User: How does this 65-residue minibinder sit on ribosomal RNA small subunit methyltransferase I from Acetobacteraceae?

Target: MPTGQLVLVATPIGNLADISTRALDALRDANAILCEDTRVTTKLIRHYGISNTLLPVHDHNEQSRLPSLLARLHNGETLALVSDAGTPIVSDPGYRLVRAAIEAGISVTSTPGANAAVTALCLSGLPPIPFMFLGFPPRGEARKHSFATLRATEQAGLSATLIWYESPRRLCETLQDLQDVFGSHRPAAVGRELTKHFEEMIRGTLEELAEHFNENAPRGEITLLIGPSPEEDTGAHDLDQLLLEALSKHSVKDAASLVAGIVNLPKRTVYSRALELSKK

Starting design: SEKRVDIKVEIDDEDPNKAYVDHQLDDELHYVLIDISQMTDEEFRERVFEIADEFAAKQGAKQIR

The two are predicted to dock like this:
């Protein structure tokens, strides 16, 4: 008897028309649907006329359910995994089950679909590659620490669009902390109610967005994005500082050699800049 | 062991030929849509309990009606 299959099923994030035919078939044909909240998933499958057994899997019970779920998969059952909305496991429970199924040699596949972070990225006007999805920001001082770590990573060379989910209640505080760490002029975007009738995408600098939402209380589901630093080139800034210090002690040739070993740039580039700086 | 499957029935607000039936045992929910257009009330009732018996049996239990 072949082993069963775990199918990760993407569901709509706000528009029921967005579900795929393969997702509907997976929900109908699975031996059970694993979901975060049976009430939410019942409403979804009722809309599509689907009958099935729903089994709750969430942060508090996922680990304890693993042995029985793996046994069902080993016995040849197909289990469909959904979240309350969108693509399962991205910001939801299910990772432990997926990991355990892979380790057990059980087939894991998907019916792909909606994801709020990628949707917001495509609508944002910000550079899509690379991007980092960071989930919900931490609360309190941990939030500022998290942003400072990301800023330090940018200064070390990361150039990426950064994406969070946020609650409407915390959005204004989070925008202020982002301004404090990344600067008021950082390009940003906020997506609200994506795929729904009142879908909105607000684009601008962090300062402009903070002003907008101070005057217009945020409501609904929030995806928040900031673009990479448009003006920061830590290589060039670090380069000049290192070269000026080296030139105070060494010839142009020796200064360029020393600094090229530090900054991981072509020696020709470093030497050219050293020559420019020495003429002052 | 014997357990009671909790049964909840709802008729669709817009289509009186559709019945939604929840069978709850422990934390598992078996949700079924039944077309009742060709059923008597007794046939429907028997079908609901038949599904409850099958659901309980899958979990190693005997349904108490």
């Amino acid at each position: 008897m072949p082993t069963g299959q775990l199918v990760l099923v993407a569901t709509p994030i706000g528009n029921l028309a967005d579900i795929s035919t393969r997702a509907l078939d997976a929900l109908r044909d699975a031996n059970a649907i694993l979901c975060e909240d049976t009430r939410v998933t019942t409403k979804l499958i009722r809309h599509y006329g689907i009958s099935n057994t729903l089994l709750p899997v969430h942060d508090h019970n996922e680990q304890s359910r693993l042995p029985s779920l793996l046994a069902r998969l080993h016995n040849g059952e197909t289990l469909a995994l959904v979240s309350d909305a969108g693509t399962p496991i991205v910001s939801d429970p299910g990772y432990r089950l997926v990991r355990a199924a892979i380790e057990a040699g059980i087939s894991v596949t998907s019916t792909p679909g909606a994801n709020a972070a990628v949707t917001a990225l495509c609508l944002s006007g910000l550079p899509p590659i690379p991007f980092m999805f960071l989930g919900f920001p931490p609360r309190g001082e941990a939030r500022k620490h998290s942003f400072a770590t990301l800023r330090a990573t940018e200064q070390a060379g990361l150039s990426a669009t950064l994406i969070w989910y946020e609650s409407p209640r915390r959005l204004c505080e989070t925008l202020q902390d982002l301004q404090d760490v990344f600067g008021s002029h950082r390009p940003a975007a906020v997506g609200r109610e994506l795929t729904k009738h009142f879908e909105e995408m607000i684009r601008g600098t962090l300062e402009e967005l903070a002003e907008h939402f101070n005057e217009n209380a945020p409501r609904g589901e929030i995806t928040l994005l900031i673009g990479p630093s448009p003006e920061e080139d830590t290589g060039a800034h670090d380069l000049d500082q290192l070269l000026l210090e080296a030139l105070s002690k060494h010839s142009v040739k020796d200064a360029a050699s020393l600094v090229a070993g530090i900054v991981n740039l072509p020696k020709r580039t470093v030497y050219s800049r050293a020559l420019e700086l020495s003429k002052k | 062991s014997e357990k009671r499957v909790d049964i909840k029935v709802e008729i669709d607000d817009e289509d009186p030929n559709k019945a939604y039936v929840d069978h709850q045992l422990d934390d598992e929910l078996h949700y079924v849509l039944i077309d009742i257009s060709q059923m008597t009330d007794e046939e429907f009732r028997e079908r609901v309990f038949e599904i409850a018996d099958e659901f309980a049996a899958k979990q190693g239990a005997k349904q108490i009606r």

Advisor: Every structure and outcome here is a prediction, with no measurement behind it. The binder's third strand pairs with a target strand, with backbone hydrogen bonds from binder L29, Y31 and L33 to target L54, N52 and S51. Binder E10, Y20 and Y31 meet R46 on a neighboring target helix, while binder D27 reaches target R65.

User: What does Y20->W do in the binder's second strand?

Advisor: It is computed to be unfavorable. Y20 rests against target R46, but the mutant cannot be placed reliably, so its contacts offer no explanation. The starting design stays.

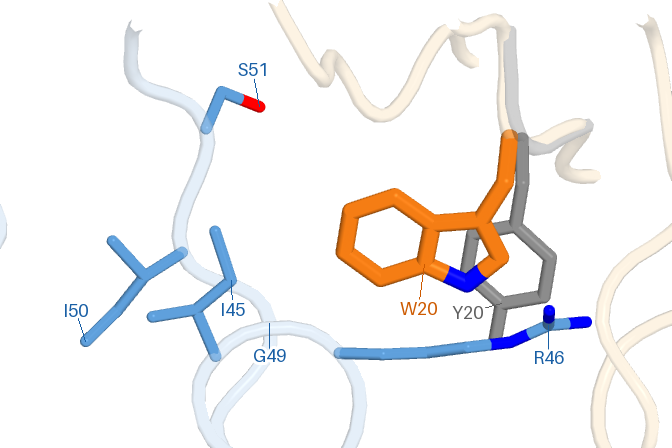
Y20->W near target R46, G49 and I50, with the old side chain gray, the new one orange and target residues blue. These views use one predicted model apiece and draw its polar contacts as dashes; the discussion ignores those that don't recur across predictions.

User: And H30->N, in the third strand?

Advisor: This is predicted to weaken binding. H30 hydrogen bonds to target T53. The shorter asparagine might not reach, though the mutant's position is too uncertain to tell.

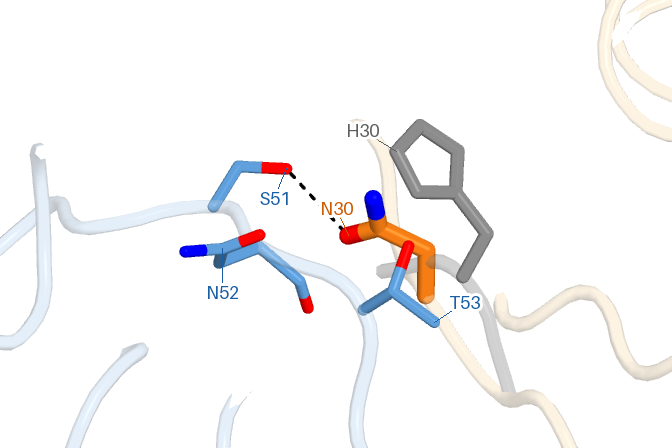
H30->N beside target S51, N52 and T53.

User: What about D27->N, in the loop before that strand?

Advisor: It is predicted to be very damaging. D27 lies against target P56 and forms a salt bridge with target R65. No dependable arrangement emerges for the mutant, but asparagine keeps the size and removes the charge, suggesting that the salt bridge matters.

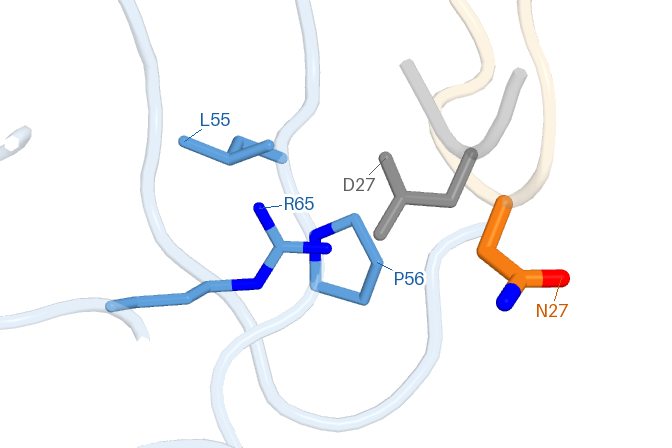
D27->N, overlaid on the earlier design's pose, near target P56 and R65.

User: How does E28->I fare, at the start of the third strand?

Advisor: It is predicted to stabilize the complex, and becomes the best design so far. Both side chains contact target L55, but nonpolar isoleucine probably suits that leucine better than charged glutamate does, and its branched shape favors strands. Binder L33 also gains contact with target G49.

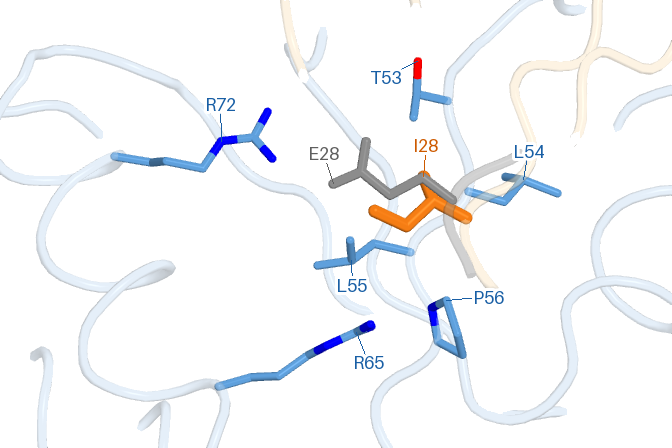
E28->I with target T53, L55 and P56.

User: With I28 in place, what about F55->E in the binder's first helix?

Advisor: That mutant is far inferior by the score. Binder F55 only grazes target T53, and the mutant has no trustworthy placement. So slight a contact hardly explains the loss; replacing an aromatic ring with a charge may disturb the binder's own packing.

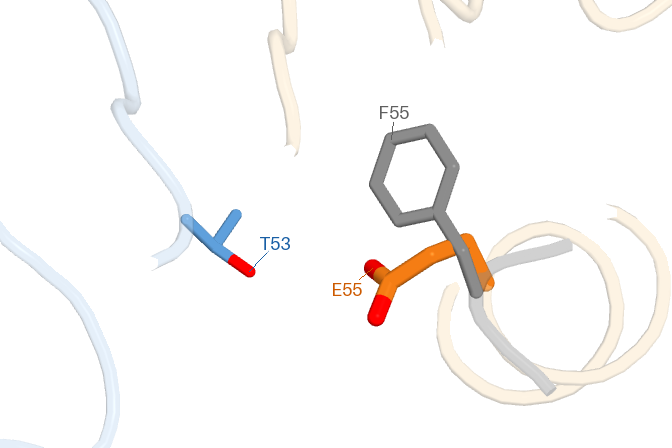
Binder F55->E near target T53.

User: What happens with Y31->V, in the third strand?

Advisor: Binding is predicted to strengthen, so V31 is carried forward with I28. Tyrosine touches target T42, I45 and R46; valine touches T42, I45 and L54, keeping the backbone bond to target N52. Target R46 gains a salt bridge with binder D22 and a hydrogen bond from binder Y20 to its backbone, and binder H30 now meets target N52. The smaller side chain plausibly lets its neighbors settle closer.

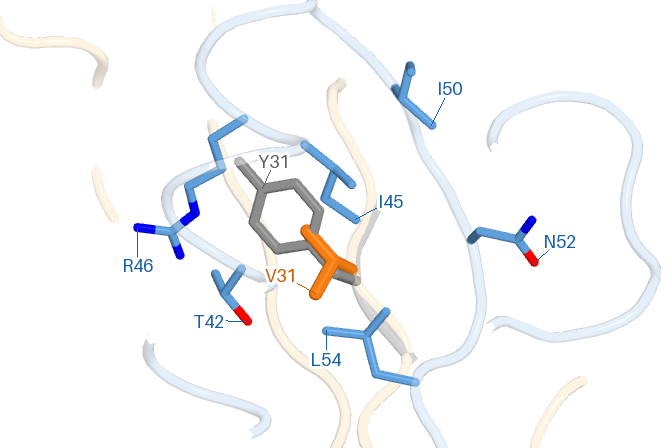
Y31->V among target T42, I45, R46 and L54.

User: And L29->Y, on the same strand?

Advisor: It is computed to be strongly unfavorable. L29 nestles against target T38 and L54. Tyrosine keeps the T38 contact and the backbone bond but loses the packing against L54, perhaps because its ring is too large for the space.

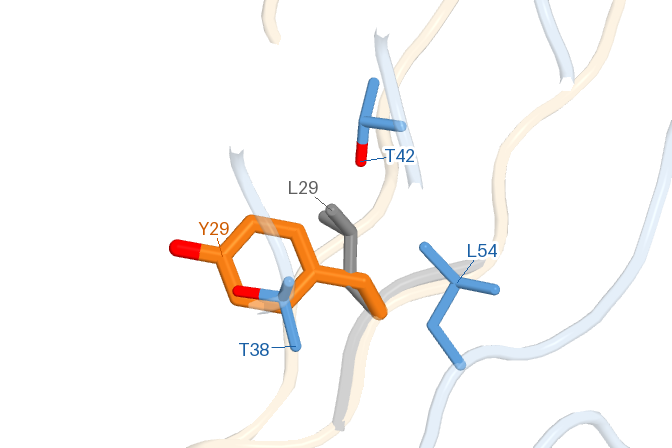
L29->Y beside target T38, T42 and L54.

User: What does L33->Q do, farther along?

Advisor: It is predicted to be tolerated, with essentially no change, so L33 stays. Both residues touch target G49 and bond through the backbone to target S51. Glutamine adds a hydrogen bond to the backbone of target R46 while binder Y20 loses its own, which may be an even trade.

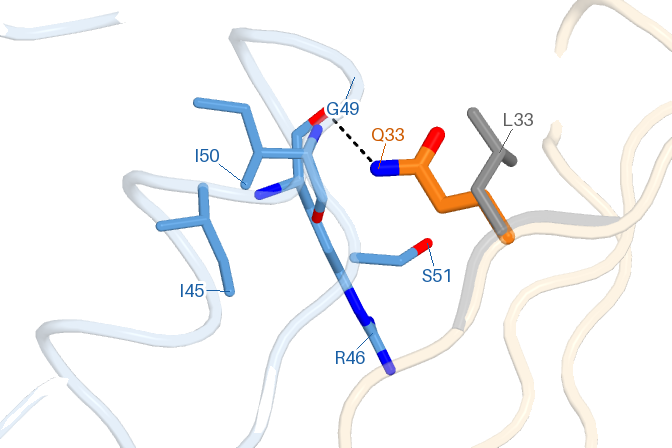
L33->Q near target R46, G49 and S51.

User: How about Y20->D?

Advisor: This is predicted to destabilize the complex greatly. Y20 leans on target R46 and bonds to its backbone, whereas the mutant finds no convincing position. Although aspartate could pair with arginine in principle, it probably cannot replace the ring's reach and surface.

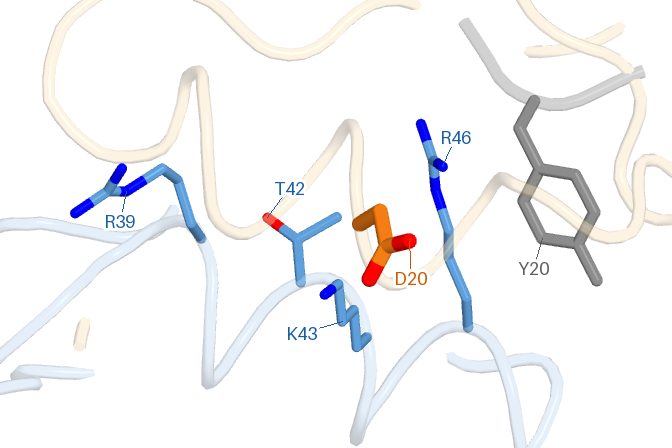
Y20->D, overlaid on the earlier design's pose, near target T42, K43 and R46.

User: And H30->S?

Advisor: The mutant is inferior by the score. Histidine contacts target N52 and hydrogen bonds to target T53, while serine scarcely reaches either. As with asparagine, the side chain seems too short.

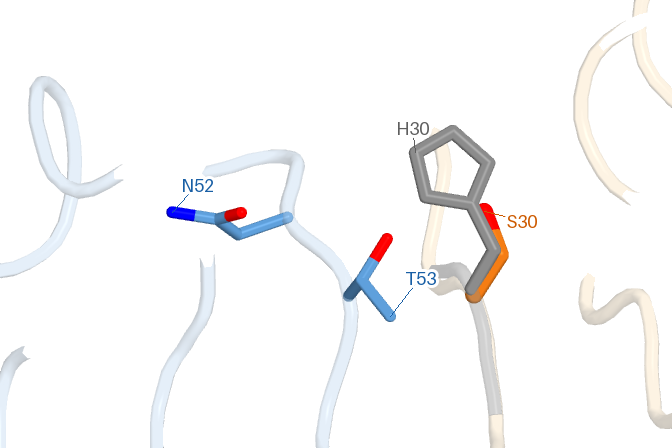
H30->S beside target N52 and T53.

User: What does Y20->W do in the design carrying I28 and V31?

Advisor: Here it is predicted to be advantageous, giving a new best design so far. Tryptophan gives up the hydrogen bond to the backbone of target R46, but still lies against that residue and extends over target G49 and I50. Binder V32 gains contact with target S51, while binder V31 and L33 lose theirs with target L54 and G49, respectively. The same mutation is unfavorable in the starting design, so context matters. Perhaps V31 leaves room that Y31 occupied, though no mutant separates its influence from that of I28.

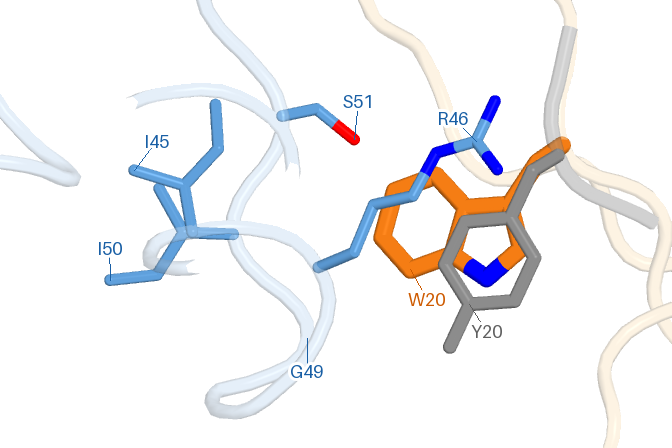
Y20->W with target R46, G49 and I50.

User: With W20 kept, what about V31->F?

Advisor: It is predicted to weaken binding sharply. Valine contacts target T42 and I45; phenylalanine leaves T42 and touches target I45, R46, S51, N52 and L54, keeping the backbone bond. Binder H30 gains packing against target T53, but binder W20 loses target I50 and binder L29 loses target T38. The ring appears to make its contacts by crowding out its neighbors.

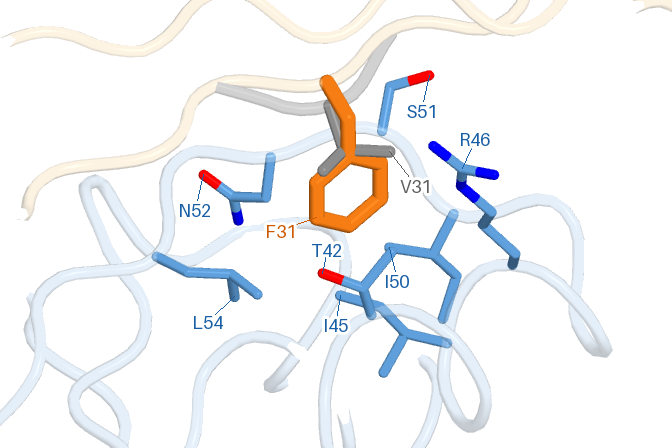
V31->F among target T42, I45, R46 and L54.

User: How does I28->L compare?

Advisor: It is computed to be unfavorable. Either isomer rests on target L55, but with leucine, binder L29 loses contact with target T38. Isoleucine's branch near the backbone may hold the strand in a better shape.

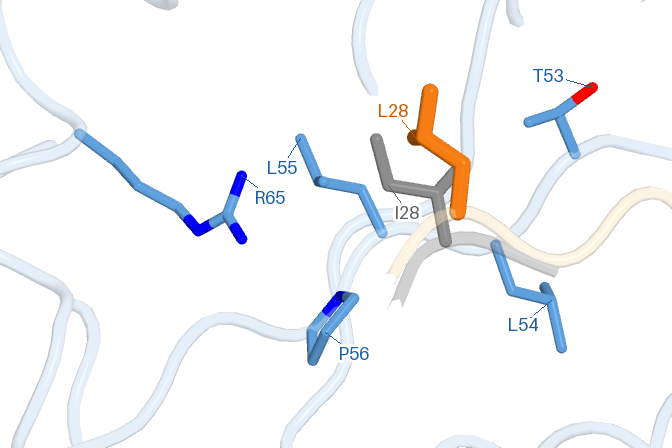
I28->L near target L55 and P56.

User: And L29->V?

Advisor: The two designs are about level by the score, and L29 remains. Valine keeps the contact with target T38 and the backbone bond to target L54. It no longer packs against L54, but binder V31 picks up that contact, which may compensate.

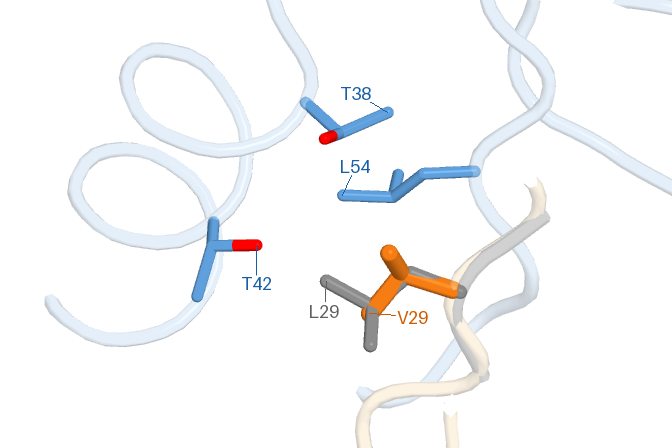
L29->V beside target T38, T42 and L54.

User: What about V31->S?

Advisor: That mutation is predicted to be damaging. Serine preserves the backbone bond to target N52 but loses valine's contacts with target T42 and I45. It is probably too small and polar for this patch.

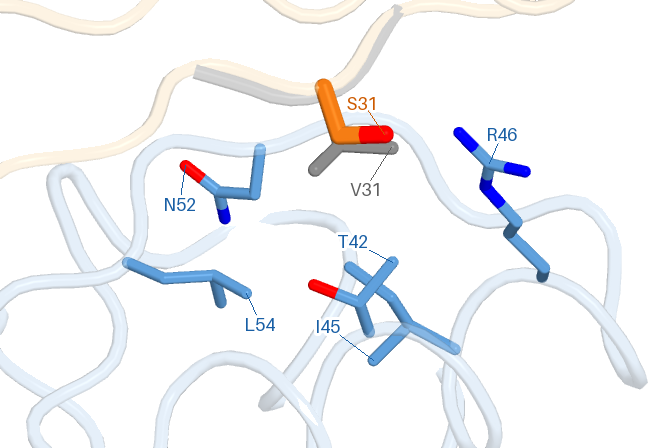
V31->S near target T42, I45 and N52.

User: Which design is best overall?

Advisor: The one with Y20->W + E28->I + Y31->V, which is far superior to the start by the score and has a confidently predicted interface.

Its sequence: SEKRVDIKVEIDDEDPNKAWVDHQLDDILHVVLIDISQMTDEEFRERVFEIADEFAAKQGAKQIR

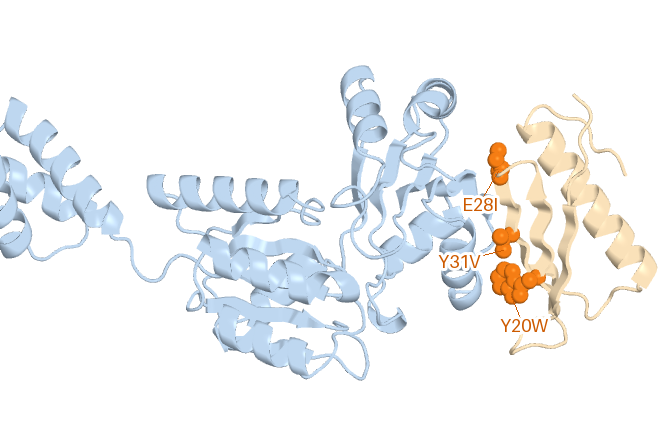
The whole final complex, with the target pale blue, the binder pale orange and side chains that differ from the start as orange spheres.

User: What does this target want from a binder?

Advisor: The predictions favor a strand that pairs with target S51 to L54 through the backbone of binder positions 29, 31 and 33, and carries compact nonpolar side chains. That means isoleucine at 28 against target L55, leucine or valine at 29 against target T38, and valine at 31 against target T42 and I45. Histidine is preferred at 30, bonding to target T53, while 33 accepts leucine or glutamine.

Around the strand, they favor tryptophan at binder position 20 once I28 and V31 are present. Acidic residues meet the target's arginines, with binder D27 at R65 and binder E10 and D22 at R46, though only D27 is tested by mutation. The predictions argue against aromatic rings at binder positions 29 and 31, serine at 31, leucine or glutamate at 28, shorter polar residues at 30, neutralizing D27, and putting an acid at 20 or 55.